The starting design is a 70-residue helical minibinder that lays its first and third helices against a DUF6699 domain-containing protein from the fungal family Omphalotaceae.

Target: MQLYHPFLPWDIHIQASSTSGITIADILSQLYYQLQSSIVKTDYNNDVLSSDDKERLDSGYHRRNSDSGGQAGTVRKVDFLGLDFFFQGLARTREGWLIKTIRIPRPLIAS

Starting design: SDDEVLQVIDALIGLILNYLKSGKKISDPEVRKKFKENHEELVKKLKKDPKNKKVIEEVEEFYNKMMKEA

Backbone model:
Amino acid sequence: MQLYHPFLPWDIHIQASSTSGITIADILSQLYYQLQSSIVKTDYNNDVLSSDDKERLDSGYHRRNSDSGGQAGTVRKVDFLGLDFFFQGLARTREGWLIKTIRIPRPLIAS
Amino acid sequence: SDDEVLQVIDALIGLILNYLKSGKKISDPEVRKKFKENHEELVKKLKKDPKNKKVIEEVEEFYNKMMKEA
Repeated sequence: MQLYHPFLPWDIHIQASSTSGITIADILSQLYYQLQSSIVKTDYNNDVLSSDDKERLDSGYHRRNSDSGGQAGTVRKVDFLGLDFFFQGLARTREGWLIKTIRIPRPLIAS
Repeated sequence: SDDEVLQVIDALIGLILNYLKSGKKISDPEVRKKFKENHEELVKKLKKDPKNKKVIEEVEEFYNKMMKEA
């Protein structure tokens, strides 16, 4: 099972933790583990990254560090989302499951 | 049902992203309270249909893993 986001320079490959197949716990734990991990030099010094990608990463880290009162620690892979981190859902595509996010929370729709 | 499973996955991914971008640690009492309240609400909704027993077990596995990261 593959999850991806246009701002993440890698795909998230979910693997079964047992012979029972992929569980909800597998999806959520592996997504969390990857996004919370610190970046390494190859994540940043990468020919695939544009200047916009690097600026987005820096903005994401700065926002998270500011929101925590300077307690963010290292740059994490989730910081690649920049300011576009309000989750909007998963969408099935030909490439896998698109992680949809927006910069501003979606307003509640009364109906 | 598949719709309920997707709603659970969507809710928990949203919780994870909000937590990760907060810059707070899982040991923070406010974070632990939000995870606990979300978990209890999800389980209550899922228990309405006995077909969700497996889904509840998987959600509890994830919750327990997150709460052990102190």

The binder's first helix runs along a largely hydrophobic target surface that includes Ile24, Leu28, Tyr32 and Phe87, while its third helix covers target residues from Thr23 to Tyr32. All structures here are predictions, and effects on binding are computed from them rather than measured. Each mutant is built on, and compared with, the working design, the best one so far. Mutations always refer to the binder.

## Mutant S22E

Q: Binder Ser22 grazes the target's Arg64, Asp67 and Ser68. What does S22E do?

A: The mutant ranks far lower. Glu22 only brushes Asp67 and Ser68, and binder Tyr19 and Val55 lose their target contacts. Placing a negative charge near Asp67 may be the problem.

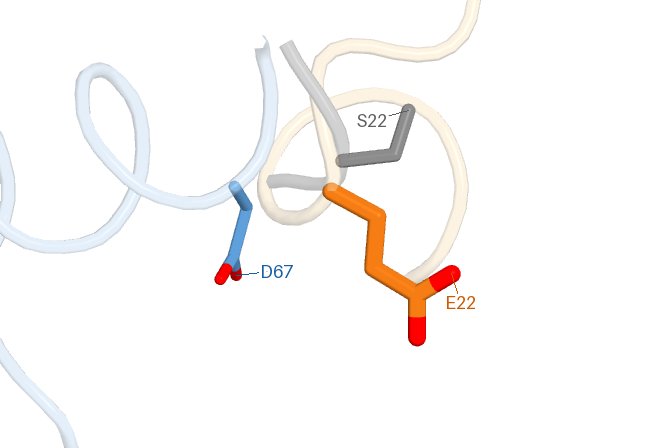
S22E beside target Asp67, with the old side chain gray, the new one orange and the target's residues blue. In every panel, a dashed line is a polar contact in that particular model; the text follows the consensus of the predictions, so the two can differ.

## Mutant I16F, E58T

Q: Binder Ile16 rests on target Leu28 and Tyr32, while Glu58 meets Thr23 and hydrogen-bonds to the backbone of Ile24. How do I16F and E58T fare together?

A: They are predicted to be very damaging, and the binder can no longer be placed reliably. Phenylalanine may crowd its site and threonine may fall short of the backbone, but the effects cannot be separated.

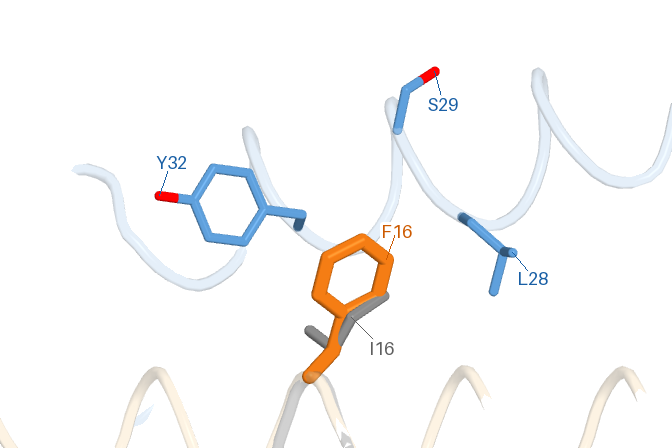
I16F with target Leu28, Ser29 and Tyr32.

## Mutant L12R

Q: Binder Leu12 lies against target Leu28. What follows from L12R?

A: It ranks lower. Arg12 still reaches Leu28, so no lost contact explains this; a charged side chain is probably a poorer partner for leucine.

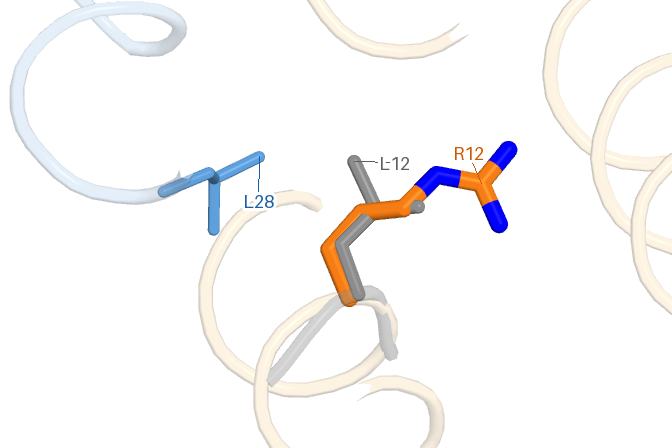
L12R next to target Leu28.

## Mutant Y19I

Q: Binder Tyr19 leans on target Tyr32. How does Y19I compare?

A: The mutation is predicted to be harmful. Ile19 has no consistent target partner, and binder Glu58 gains side-on contact with target Ile24 as Val55 loses it. Isoleucine, which branches close to the backbone, may reach Tyr32 poorly.

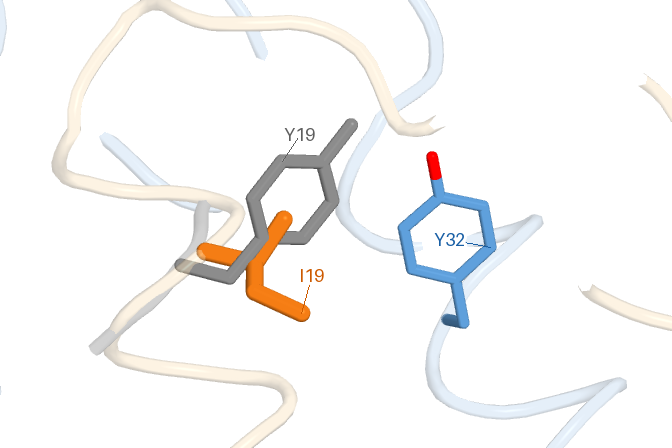
Y19I and target Tyr32.

## Mutant K21V

Q: Binder Lys21 touches target Val78 and Phe85, forms a salt bridge with Asp79, hydrogen-bonds to the Gly60 backbone and sits near the like-charged Arg64. What happens with K21V?

A: This mutant ranks higher and becomes the working design. Val21 keeps the Phe85 contact, and its backbone hydrogen-bonds to target Arg63. Binder Asp10 also gains a hydrogen bond to the target's Leu90 backbone. A compact, neutral residue beside these arginines seems worth more than the salt bridge.

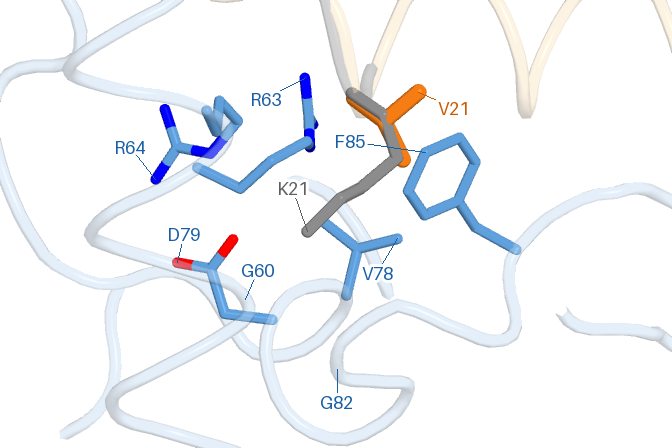
K21V among target Arg63, Arg64, Val78, Asp79 and Phe85.

## Mutant F62L

Q: Binder Phe62 spans target Ala25, Leu28 and Ser29. What is the effect of F62L?

A: It is predicted to be severely damaging. Leu62 retains only Leu28, and binder Glu61, Met66 and Glu69 also lose contacts. The broad ring probably holds the third helix against the target.

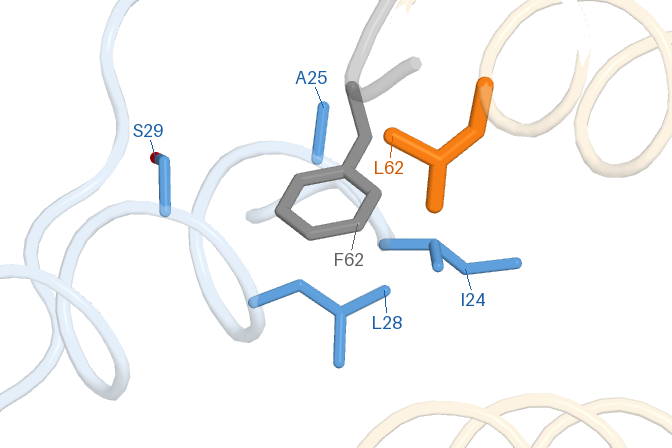
F62L facing target Ile24, Ala25, Leu28 and Ser29.

## Mutant Y19D, K65Y

Q: Binder Tyr19 contacts target Tyr32, and Lys65 contacts Ser29. Where does the pair Y19D and K65Y rank?

A: Far lower. Asp19 hardly reaches Tyr32, Tyr65 stays on Ser29, and binder Glu69 lets go of target Tyr33. Aspartate is a poor cover for an aromatic ring, but either mutation could be responsible.

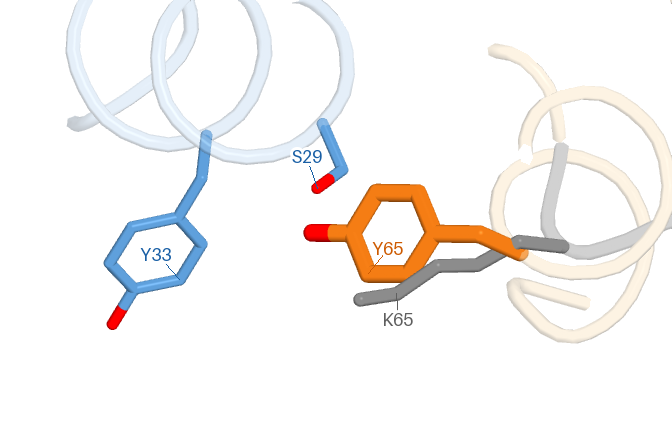
K65Y near target Ser29 and Tyr33.

## Mutant I16N

Q: Binder Ile16 sits between target Leu28 and Tyr32. What about I16N?

A: The mutant ranks much lower, with no dependable binding arrangement. Asparagine is similar in size but polar, suggesting that this site needs a hydrocarbon side chain.

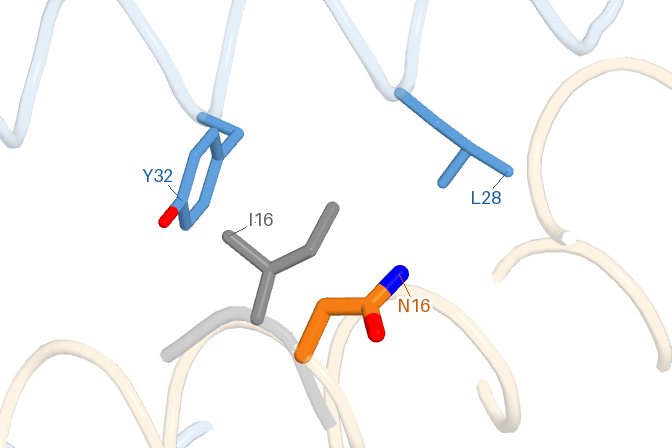
I16N with target Leu28 and Tyr32.

## Mutant D10A

Q: Binder Asp10 touches target Phe87 and hydrogen-bonds to the Leu90 backbone. How does D10A fare?

A: It is predicted to be tolerated, with about the same rank, and is not kept. Ala10 holds Phe87 without the hydrogen bond. Binder Leu6 picks up target Trp97 and Val59 picks up Ile24, while Glu69 leaves Tyr33. The bond appears dispensable, or these gains offset it.

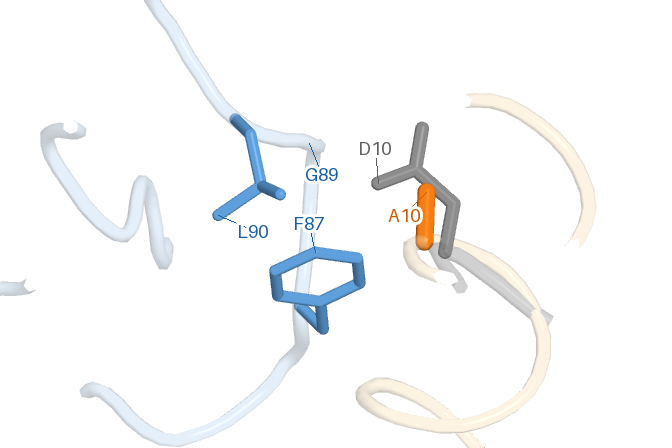
D10A by target Phe87, Gly89 and Leu90.

## Mutant E58D, F62L

Q: Binder Glu58 lies on target Thr23 and Ile24, bonding to the latter's backbone, and Phe62 covers Ala25, Leu28 and Ser29. What do E58D and F62L do together?

A: The pair is predicted to be very harmful. The shorter Asp58 merely skims the target, Leu62 keeps only Leu28, and binder Glu61 loses Ala25. Since F62L alone already costs heavily, the share due to E58D is unknown.

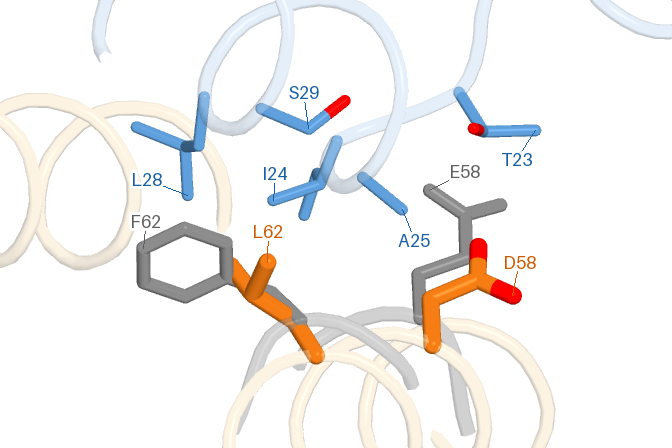
E58D and F62L opposite target Thr23, Ile24, Ala25, Leu28 and Ser29.

## Mutant V21L

Q: Binder Val21 meets target Phe85, with its backbone bonded to Arg63. What comes of V21L?

A: The design ranks far lower, and its position on the target becomes uncertain. Shape may matter here: leucine's forked end could crowd a space that accepts compact valine or slender, flexible lysine.

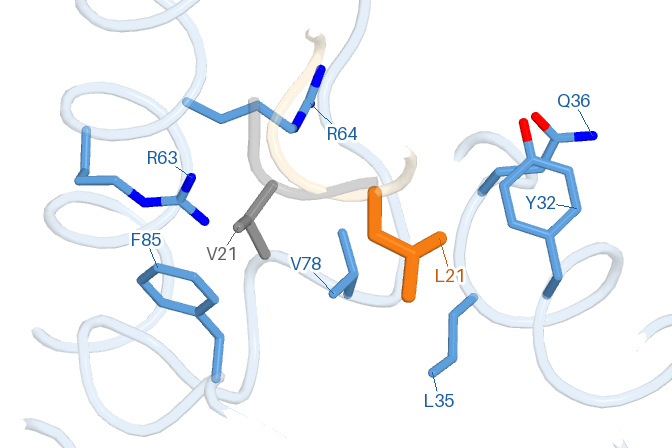
V21L amid target Tyr32, Leu35, Arg63, Val78 and Phe85.

## Mutant F62S

Q: The ring of binder Phe62 rests on target Ala25, Leu28 and Ser29. How does F62S turn out?

A: It is predicted to be highly damaging, and no trustworthy complex emerges. Together with the leucine result, this suggests the site needs a large hydrophobic surface.

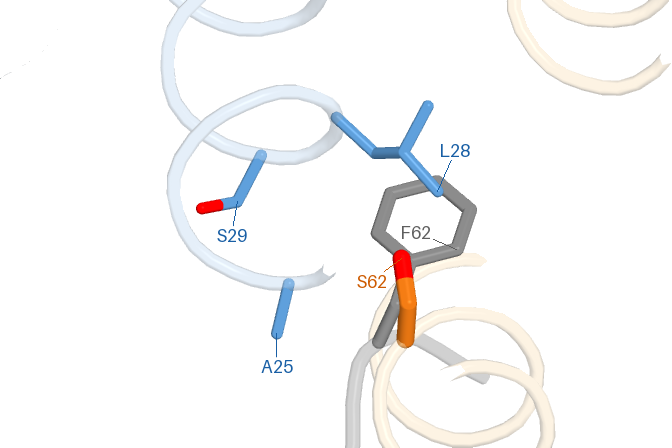
F62S opposite target Ala25, Leu28 and Ser29.

## Mutant G14D, L20F

Q: Binder Gly14 just brushes target Phe87, while Leu20 nestles among Tyr32, Leu35, Gln36 and Val78. What happens with G14D and L20F?

A: The mutant ranks much lower. The binder shifts: Asp14 meets Phe87, Phe20 keeps only Tyr32, and Val21 moves onto Tyr32 and Leu35. The hydrogen bonds to target Arg63 and Leu90 disappear. Phenylalanine may not fit leucine's pocket, though the added bulk and charge at position 14 could also displace the helix.

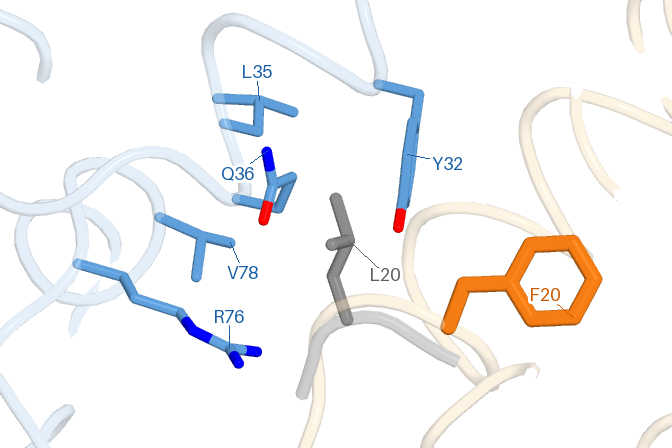
L20F with target Tyr32, Leu35, Gln36, Arg76 and Val78.

## Mutant Y19L

Q: Binder Tyr19 lies against target Tyr32. What does Y19L change?

A: It is predicted to be harmless but no better, so tyrosine stays. Leu19 maintains the Tyr32 contact that isoleucine loses in the starting design, suggesting that reach matters more than an aromatic ring.

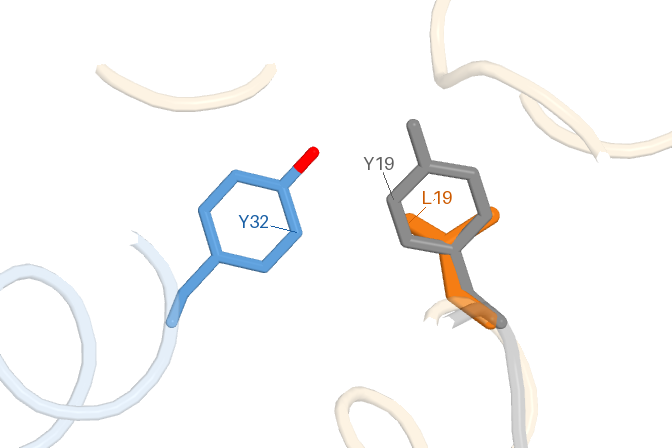
Y19L beside target Tyr32.

## Mutant D10N, K65I

Q: Binder Asp10 contacts target Phe87 and the Leu90 backbone, and Lys65 contacts Ser29. How do D10N and K65I compare?

A: Together they are predicted to be advantageous, and both join K21V in the working design. Asn10 keeps aspartate's contacts and adds Gly89, while Ile65 remains on Ser29. Binder Ile13 gains target Leu28, and Val59 gains Ile24. Shedding charges may allow a closer fit, but neither mutation can be credited alone.

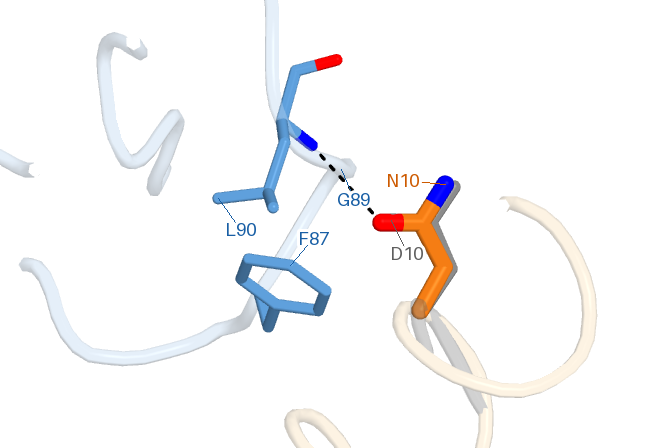
D10N against target Phe87, Gly89 and Leu90.

## Mutant I16R

Q: Binder Ile16 still lies on target Leu28 and Tyr32. What is the result of I16R?

A: The mutant ranks far lower, with no reliable placement on the target. Arginine probably forces both bulk and charge into a snug hydrophobic site.

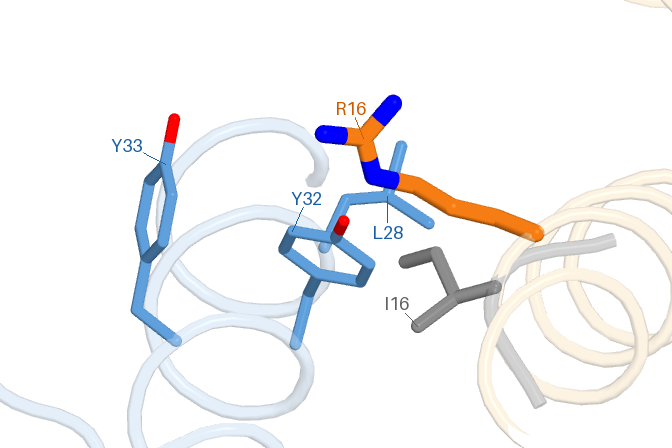
I16R near target Leu28, Tyr32 and Tyr33.

## Mutant E58W

Q: Binder Glu58 touches target Thr23 and Ile24 and accepts a hydrogen bond from the Ile24 backbone. How does E58W fare?

A: It is predicted to be strongly harmful. Trp58 touches Ile24 but loses Thr23 and the hydrogen bond, and binder Ile9, Ile13 and Val59 lose contacts too. Glutamate likely caps the start of the target helix, which tryptophan cannot do.

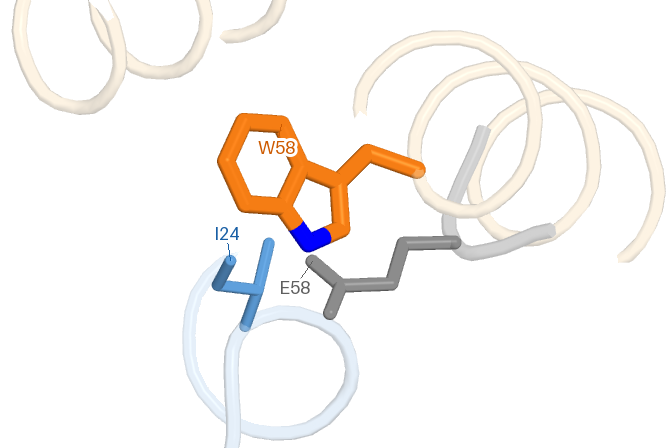
E58W by target Ile24, with the old binder laid onto the new pose.

## Mutant V5Y

Q: Binder Val5 rests on target Ile24. What does V5Y do?

A: The rank is essentially unchanged, and the mutation is not kept. Tyr5 stays on Ile24. Binder Val8, Ile9 and Ile16 gain contacts while Tyr19 loses Tyr32. This end of the helix seems to have room to spare.

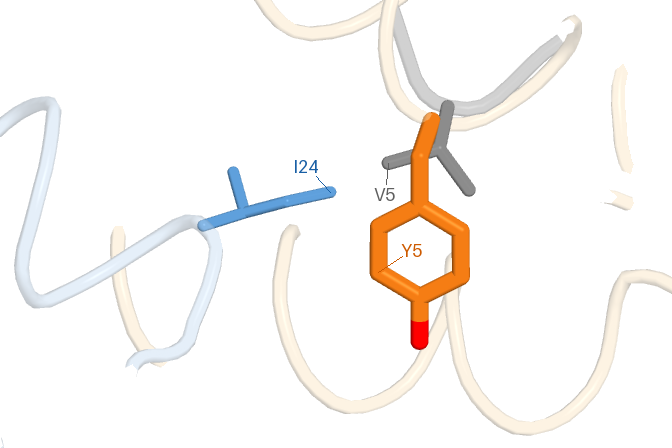
V5Y next to target Ile24.

## What the target wants

The best design carries D10N, K21V and K65I. It ranks far higher than the start, and its interface is predicted with confidence.

Final design: SDDEVLQVINALIGLILNYLVSGKKISDPEVRKKFKENHEELVKKLKKDPKNKKVIEEVEEFYNIMMKEA

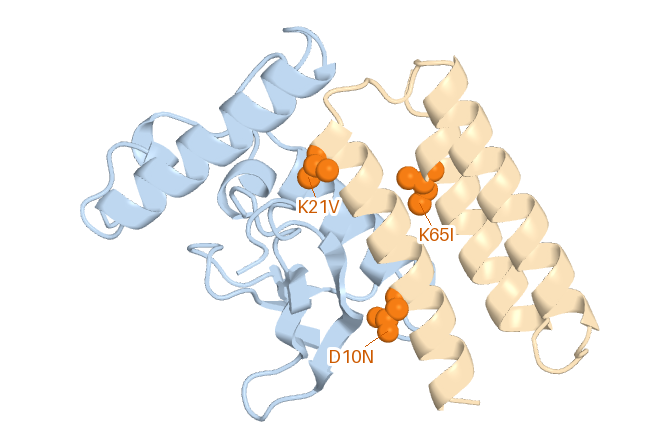
The whole final complex, with the target pale blue, the binder pale orange and the side chains that differ from the start as orange spheres.

The predictions favor an aliphatic stripe on the binder's first helix, with Leu12, Ile16 and Leu20 covering target Leu28, Tyr32 and Leu35. Ile9, Ile13 and Leu17 extend it to target Ile24 and Phe87, though they remain untested. On the third helix, they favor the broad ring of Phe62 over target Ala25, Leu28 and Ser29, and Glu58 reaching the Ile24 backbone.

At the margins, the favored choices are compact valine at binder position 21 and, as a pair, neutral Asn10 and Ile65. Position 19 accepts tyrosine or leucine against target Tyr32, position 5 tolerates a larger ring, and position 10 tolerates alanine.

The predictions disfavor polar or charged residues at binder positions 12 and 16, smaller side chains at 62, tryptophan at 58, isoleucine at 19, leucine at 21 and glutamate at 22, near target Asp67. Phenylalanine at 16 or 20 is also suspect, although each appears only alongside another mutation.